Designing an antibody Fv against a Hyphomicrobiales response regulator

An arginine at the end of a helix marked the site on this target, a response regulator from Hyphomicrobiales. Arginine offers a binder both a charged tip to pair with and a long hydrocarbon stem to lie against.

Target sequence: MGSDIVVLVVEDDVFQRLLAVDLVEAAGFTALEAKSGDEALKVLENRADISILFTDVRMPGDTNGLQLARFVSERYPCVQIIIVSGDTSPTDTSMPLGSAFFAKPYRDEQITRTLNRFATLH

Starting Fv: VH: QVQLQQSGAELVKPGASVKLSCTPSGFTVTKAAMQWVKQRPEQGLEWIGRIVASKGDIKYDPKFQGKATITADTSSNTAYLQLSSLTSEDTAVYYCASTGVSPPAPGGFAYWGQGTTVTVSS VL: DIEMTQSPSSLGVSVGEKVTMSCKSSQNLEDKFLNTNALAWYQQKPGQSPKLLIYWASTRASGVPDRFTGTGSGTDFTLTISSVKAEDLAVYYCQQNFKYPLTFGAGTKLELK

Folding the sequences together gives this model.
Amino acid sequence: MGSDIVVLVVEDDVFQRLLAVDLVEAAGFTALEAKSGDEALKVLENRADISILFTDVRMPGDTNGLQLARFVSERYPCVQIIIVSGDTSPTDTSMPLGSAFFAKPYRDEQITRTLNRFATLH
Amino acid sequence: QVQLQQSGAELVKPGASVKLSCTPSGFTVTKAAMQWVKQRPEQGLEWIGRIVASKGDIKYDPKFQGKATITADTSSNTAYLQLSSLTSEDTAVYYCASTGVSPPAPGGFAYWGQGTTVTVSS
Amino acid sequence: DIEMTQSPSSLGVSVGEKVTMSCKSSQNLEDKFLNTNALAWYQQKPGQSPKLLIYWASTRASGVPDRFTGTGSGTDFTLTISSVKAEDLAVYYCQQNFKYPLTFGAGTKLELK
Repeated sequence: MGSDIVVLVVEDDVFQRLLAVDLVEAAGFTALEAKSGDEALKVLENRADISILFTDVRMPGDTNGLQLARFVSERYPCVQIIIVSGDTSPTDTSMPLGSAFFAKPYRDEQITRTLNRFATLH
Repeated sequence: QVQLQQSGAELVKPGASVKLSCTPSGFTVTKAAMQWVKQRPEQGLEWIGRIVASKGDIKYDPKFQGKATITADTSSNTAYLQLSSLTSEDTAVYYCASTGVSPPAPGGFAYWGQGTTVTVSS
Repeated sequence: DIEMTQSPSSLGVSVGEKVTMSCKSSQNLEDKFLNTNALAWYQQKPGQSPKLLIYWASTRASGVPDRFTGTGSGTDFTLTISSVKAEDLAVYYCQQNFKYPLTFGAGTKLELK
């Protein structure tokens, strides 16, 4: 398991973002933070070492989490994607190939297991 | 440094198939999108397709669907291009290429193999 | 598909000259999320693999000399070599990586006069 795995956590709610960061760090990985899709794009432009995108769907601004995930799947095809949402089931056509989806509230074990699975792909 | 080592030249008959290989050194095939590019004698470059092995995601130029099959084998750290039903139009140099593991964002193909010459002769 | 048109097809030069070559795309290559253009330039010397020179229209790849400059946006792009050296004689290709299928221009061949 690579201790150099970098996860970009994208979540506008400060408490949920801190909880997600704690999960990433507890898995032994490095967490980067963004509070919007636009901020996440700036982080992606400046960091080539991001292995996993962990994003909420609903966020303020012009770029929601599904738009962000689709953009990342096209432009950063080796970045693995975790999407979380208050909705129970996004449409098939919205989800990039290979992405993982979890409805809120999600359990820590679901996220941790997925983070570890994705980490083994790198 | 990073290198893409391709298999040796092929002399084949029309109607046959050939399978070309590309083995990166300095990174694993799962860490980058592996691209295939065709160049006929004294002609330009044509993108065939690419594979993101970590996701099982394969894209082709429609012109090569049915002609080209792109795969990867993570246990041998090798990407493959299979060409079927060969004709004289398939005589070309075939390159593997990759953006690599660390461009700051998606860009051009930073790494290229040495090319494999396929000659289809009757 | 996005068509990439390069001009001229060939260009005769002397060592030390400034050279420009054009690449035009049939569609806008500006990526509004990255605020840049998905356009790359490659150099291919005889008998060699292509080598990446420029990505995102204007960013030099690692190890590429300062005499190579990419400019342009949208559909019109230019590669400039400020002072040509003998080692720069090659075919130069542009490529869009904005939309699948990825496509290359036909190339501009740089030759000695």

The structures and binding effects described here were predicted by computation and are not experimental findings. Binder residues are labelled VH or VL and numbered sequentially along each chain, not by an antibody scheme; residues without a chain label belong to the target.

At the start, VL met that arginine, R75, and the nearby F71, while VH followed the stretch from R75 to Q80 and reached L97, L121 and H122. Each trial mutated the best design so far, called the template, and was compared with it.

1. VH T30→Y/A105→Y replaced a threonine that hydrogen-bonded to the L121 backbone and an alanine that rested on Y76. The predicted effect was negative, and the starting design remained the template. The variant could not be placed reliably on the target. Either tyrosine may have been too bulky for a space held by a small residue.

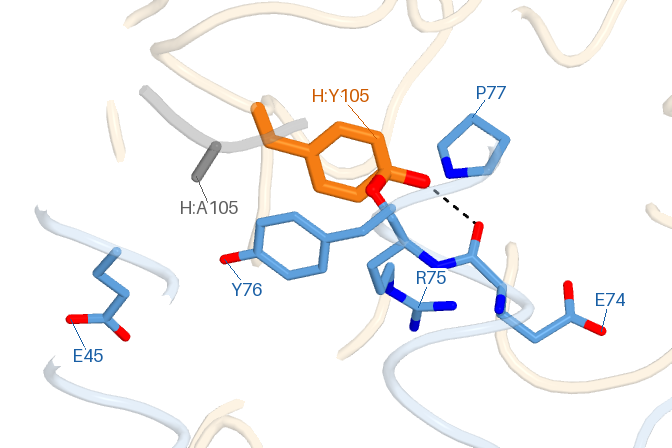
VH A105→Y is shown near target E74, R75, Y76 and P77, with the old side chain gray, the new one orange and the target residues blue. Each close-up shows one of several predicted models, with close polar atoms joined by dashes; the discussion ignores those that don't recur across predictions.

2. VL L34→F changed a CDR-L1 leucine that lay against E45 and F71. This had a negative predicted effect and was dropped. No dependable binding geometry emerged. Although both residues are hydrophobic, a rigid ring perhaps fitted beside F71 less easily than leucine did.

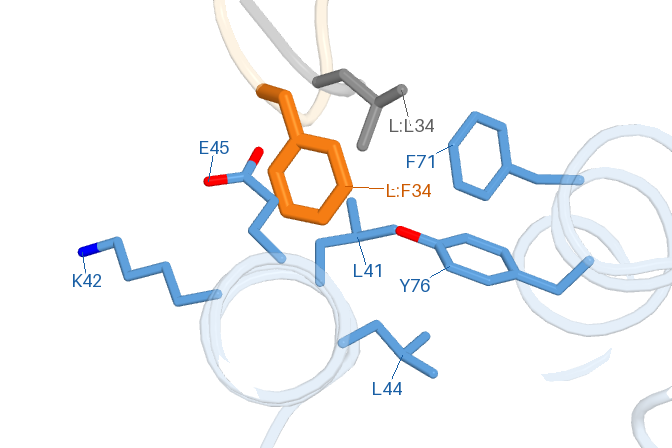
VL L34→F is overlaid on the template's pose, near target L41, E45, F71 and Y76.

3. VH A105→P/VL D31→E altered the alanine on Y76 and an aspartate that formed a salt bridge with R75. The predicted effect was strongly positive, and the variant became the template. VH P105 stayed on Y76, while VL E31 kept the salt bridge and also reached F71. Elsewhere, VH P103 met N46 and R47 and VL W56 met R75, although VH S54 lost its hydrogen bond to Q80. Glutamate's extra methylene may have eased the reach to R75, and proline may have stiffened CDR-H3, but their contributions were not separated.

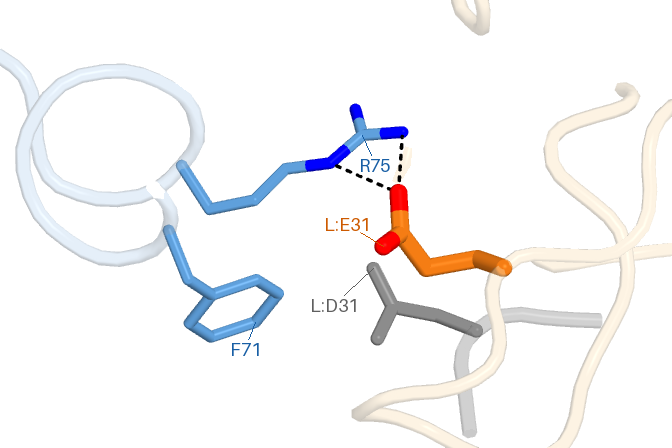
VL D31→E is shown with target F71 and R75.

4. VH V52→K replaced a CDR-H2 valine nestled against P77 and C78. A large negative predicted effect ruled it out. The complex could not be modelled with confidence. Lysine probably brought too much length, and a charge that was costly to bury, to a small nonpolar patch.

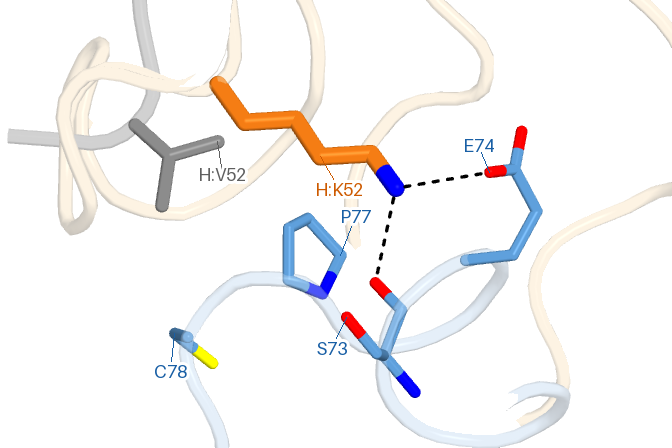
VH V52→K is shown with target S73, E74, P77 and C78.

5. VL A38→L enlarged an alanine that only grazed R75. The predicted effect was positive, and the leucine was carried forward. It packed against R75, while VH P106 gained contact with R75 and Y76 and the VL F98 backbone hydrogen-bonded to R75. Contacts from VH P103 to R47, VH P104 to E45 and VL W56 to R75 disappeared. Leucine likely filled a gap beside the arginine, outweighing those losses.

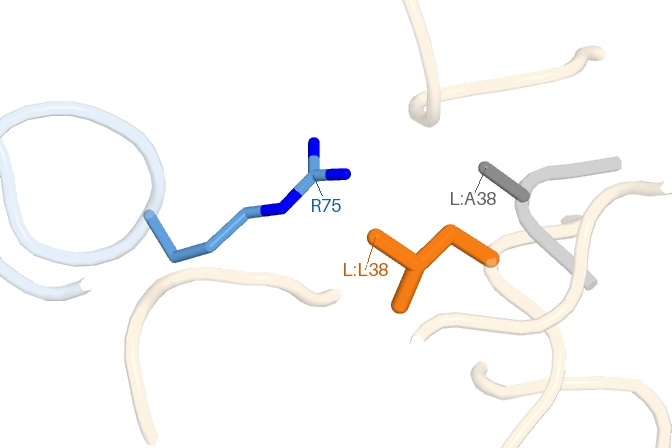
VL A38→L is shown beside target R75.

6. VL F33→V shortened a side chain that spanned L41, T63 and F71. Its predicted effect was negative, so phenylalanine stayed. Valine still touched L41 and F71 but no longer reached T63, suggesting that a short, branched residue covered too little of this surface.

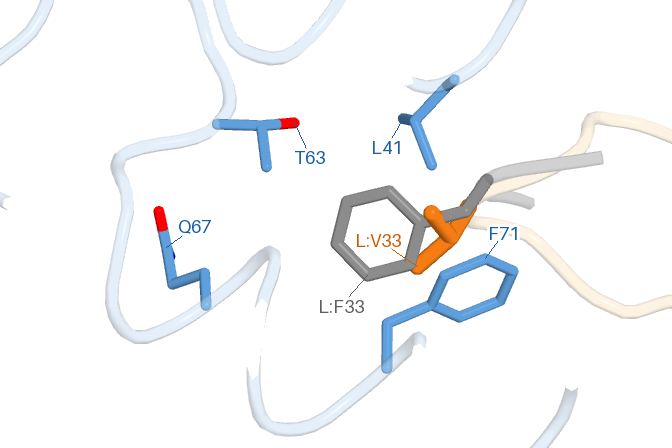
VL F33→V is shown with target L41, T63, Q67 and F71.

7. VH A32→F/VL Y100→E changed an alanine in marginal contact with C78 and a tyrosine with no consistent target partner. The predicted effect was neutral, and the template stood. VH F32 still only brushed C78, and VL E100 found no lasting contact, though VH V101 now touched A48. Both positions seemed peripheral enough to tolerate quite different chemistry.

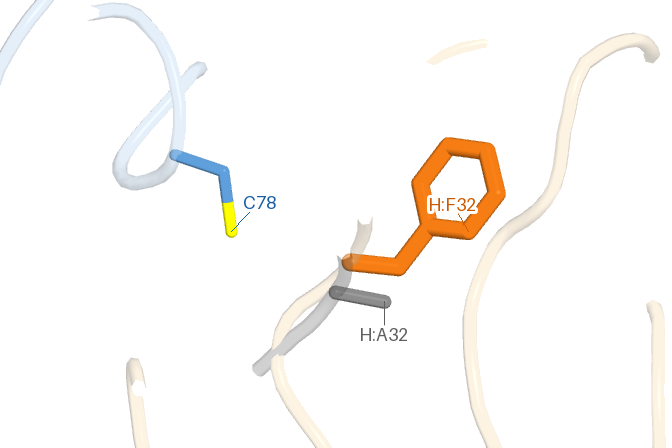
VH A32→F is shown beside target C78.

8. VH A32→S/VL F33→R/VL F98→L replaced the alanine near C78, the ring across L41, T63 and F71, and a residue whose backbone bonded to R75. Together they left the prediction essentially unchanged, and none was kept. VH S32 remained at the edge of C78, VL L98 preserved the backbone bond, and VL R33 touched only F71. Arginine's long stem may have stood in for the ring better than valine had, but the contacts alone did not explain this tolerance.

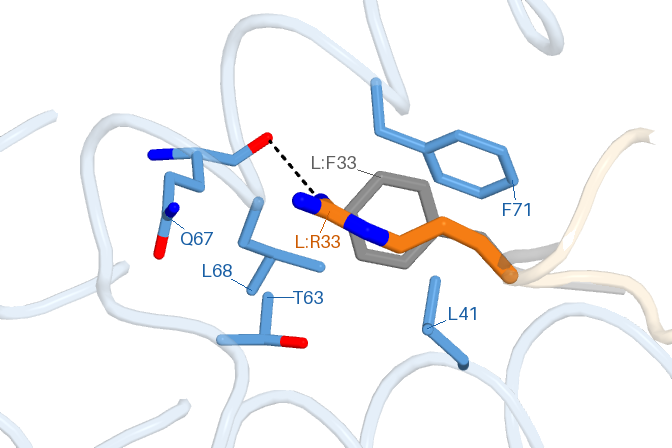
VL F33→R is shown with target L41, T63, Q67, L68 and F71.

9. VH D57→L/VL E31→A removed two acids, the first lying against L97 and the second touching F71 and pairing with R75. The predicted effect was strongly negative, and both acids were retained. No trustworthy pose was found. Alanine cannot form a salt bridge, which offered a likely cause, although the VH mutation could also have contributed.

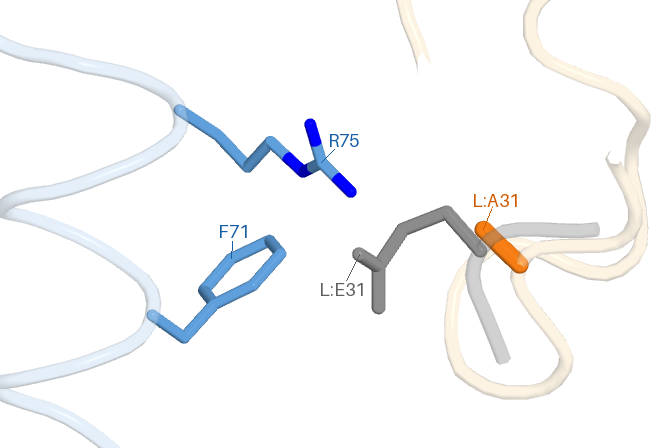
VL E31→A is overlaid on the template's pose, beside target F71 and R75.

10. VH P104→Y/VL L34→H exchanged a proline that skimmed E45 and the leucine on E45 and F71. The pair was discarded after a large negative predicted effect. VH Y104 reached A48, and VL H34 kept the leucine's partners while adding a hydrogen bond to Y76, so the contacts did not account for the result. Burying a polar ring or losing proline's restraint on the loop may have been costly.

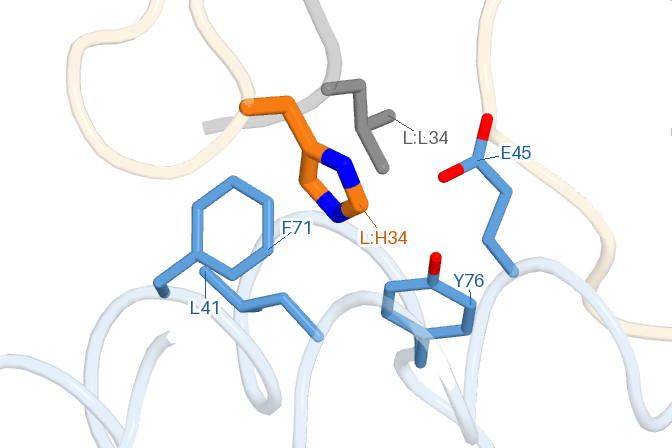
VL L34→H is shown with target L41, E45, F71 and Y76.

11. VH K31→R/A32→F changed adjacent CDR-H1 residues that both lightly touched C78, the lysine also brushing H122. Here the predicted effect was positive, and both entered the template. VH R31 packed against H122 and hydrogen-bonded to it, whereas VH F32 stayed marginal. Packing of VH K55 on Q80 and VL L34 on E45 was lost. Arginine's broad guanidinium group was the likelier contributor, given the neutral result with VH F32 in trial 7, but it was never tested alone.

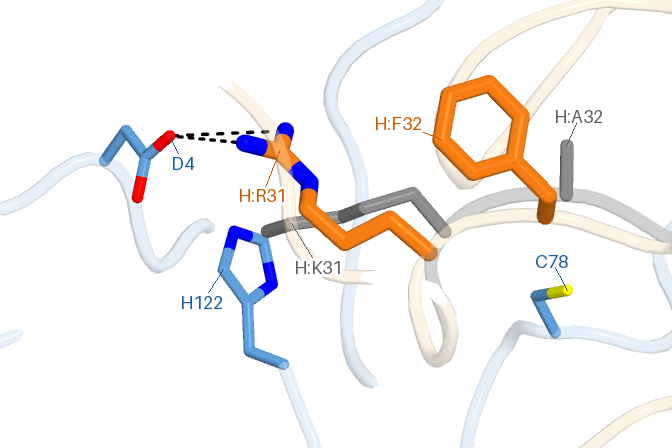
VH K31→R/A32→F is shown with target D4, C78 and H122.

12. VH M34→L/S102→G/P106→V altered two residues without stable target contacts and a proline lying on R75 and Y76. A positive predicted effect carried all three forward. VH V106 packed against R75 and P77 and made a main-chain hydrogen bond with the R75 backbone. VH G102 grazed C78, while VH L34 still had no steady partner. VH T30 and VH S54 also settled against L121 and VH A33 against P77, as VH V52 left C78. Valine has the backbone NH that proline lacks, which may have allowed the new bond, though the gain belonged to the whole set.

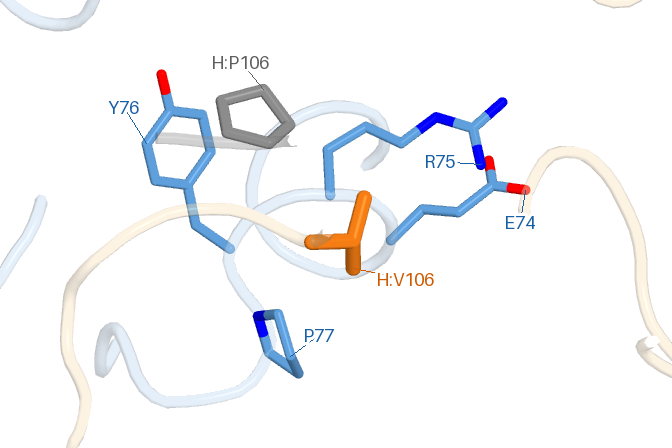
VH P106→V is shown with target E74, R75, Y76 and P77.

13. VH V52→F/P103→V replaced the valine on P77 and a proline that by now lay along D49, I50 and S51. The predicted effect was sharply negative, leaving the template as it was. The variant's placement was uncertain. As with lysine in trial 4, a larger residue at VH 52 may not have fitted, but losing the proline could also have reshaped CDR-H3.

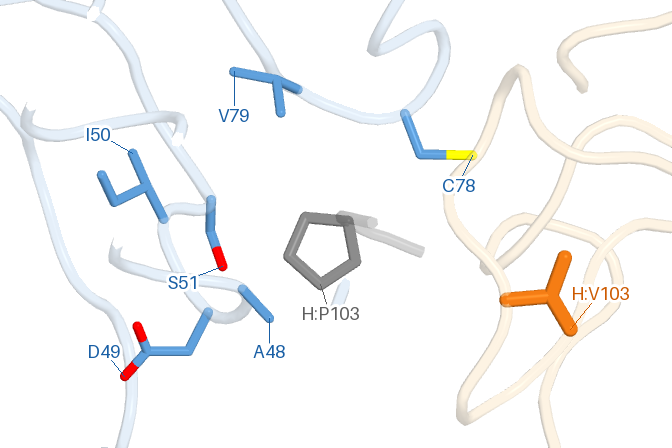
VH P103→V is overlaid on the template's pose, near target D49, I50, S51 and C78.

14. VL F98→L revisited, on its own, the CDR-L3 residue whose backbone bonded to R75. The predicted effect was negligible, and the mutation was not adopted. The bond persisted, as in trial 8, presumably because either side chain could support the same main-chain contact.

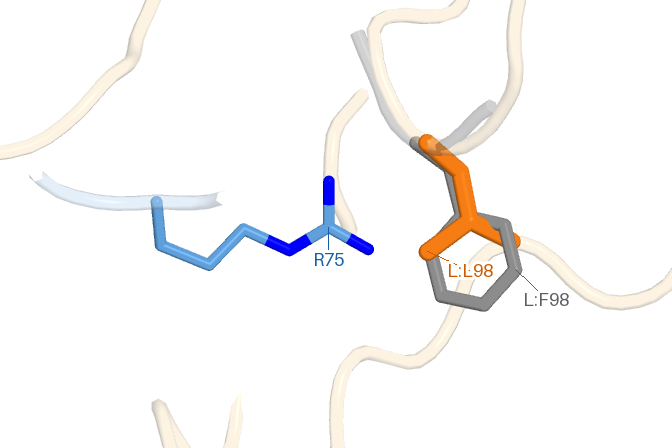
VL F98→L is shown beside target R75.

The best design was the one from trial 12, carrying VH K31→R/A32→F/M34→L/S102→G/A105→P/P106→V and VL D31→E/A38→L. Relative to the start, the predicted effect was strongly positive, and the interface was modelled with confidence.

Final Fv: VH: QVQLQQSGAELVKPGASVKLSCTPSGFTVTRFALQWVKQRPEQGLEWIGRIVASKGDIKYDPKFQGKATITADTSSNTAYLQLSSLTSEDTAVYYCASTGVGPPPVGGFAYWGQGTTVTVSS VL: DIEMTQSPSSLGVSVGEKVTMSCKSSQNLEEKFLNTNLLAWYQQKPGQSPKLLIYWASTRASGVPDRFTGTGSGTDFTLTISSVKAEDLAVYYCQQNFKYPLTFGAGTKLELK

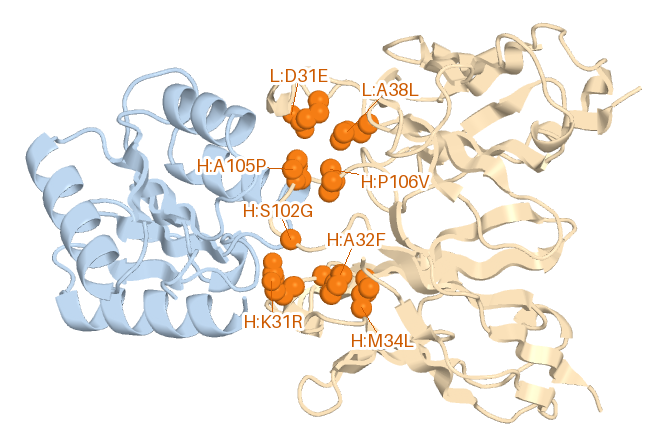
The whole final complex is shown with the target pale blue, the binder pale orange and the side chains that differ from the start as orange spheres.

Overall, the predictions favored a binder that surrounded R75, with glutamate at VL 31 for its charge, leucine at VL 38 for packing, and backbone hydrogen bonds from VL 98 and VH 106. Around F71, they preferred leucine at VL 34 and a large side chain at VL 33. Compact nonpolar residues suited Y76 and P77, namely proline at VH 105 and valines at VH 52 and VH 106. Farther out, VH P103 lay along D49 to S51, VH K55 bonded to the P77 and V79 backbone, and VH T30 and VH R31 met L121 and H122.

The predictions disfavored long or bulky residues at VH 52, rings at VL 34 and a short side chain at VL 33. They also went against tyrosines at VH 30 and VH 105, loss of the acids at VL 31 and VH 57, and replacement of the prolines at VH 103 and VH 104, although those mutations were only tested in combinations.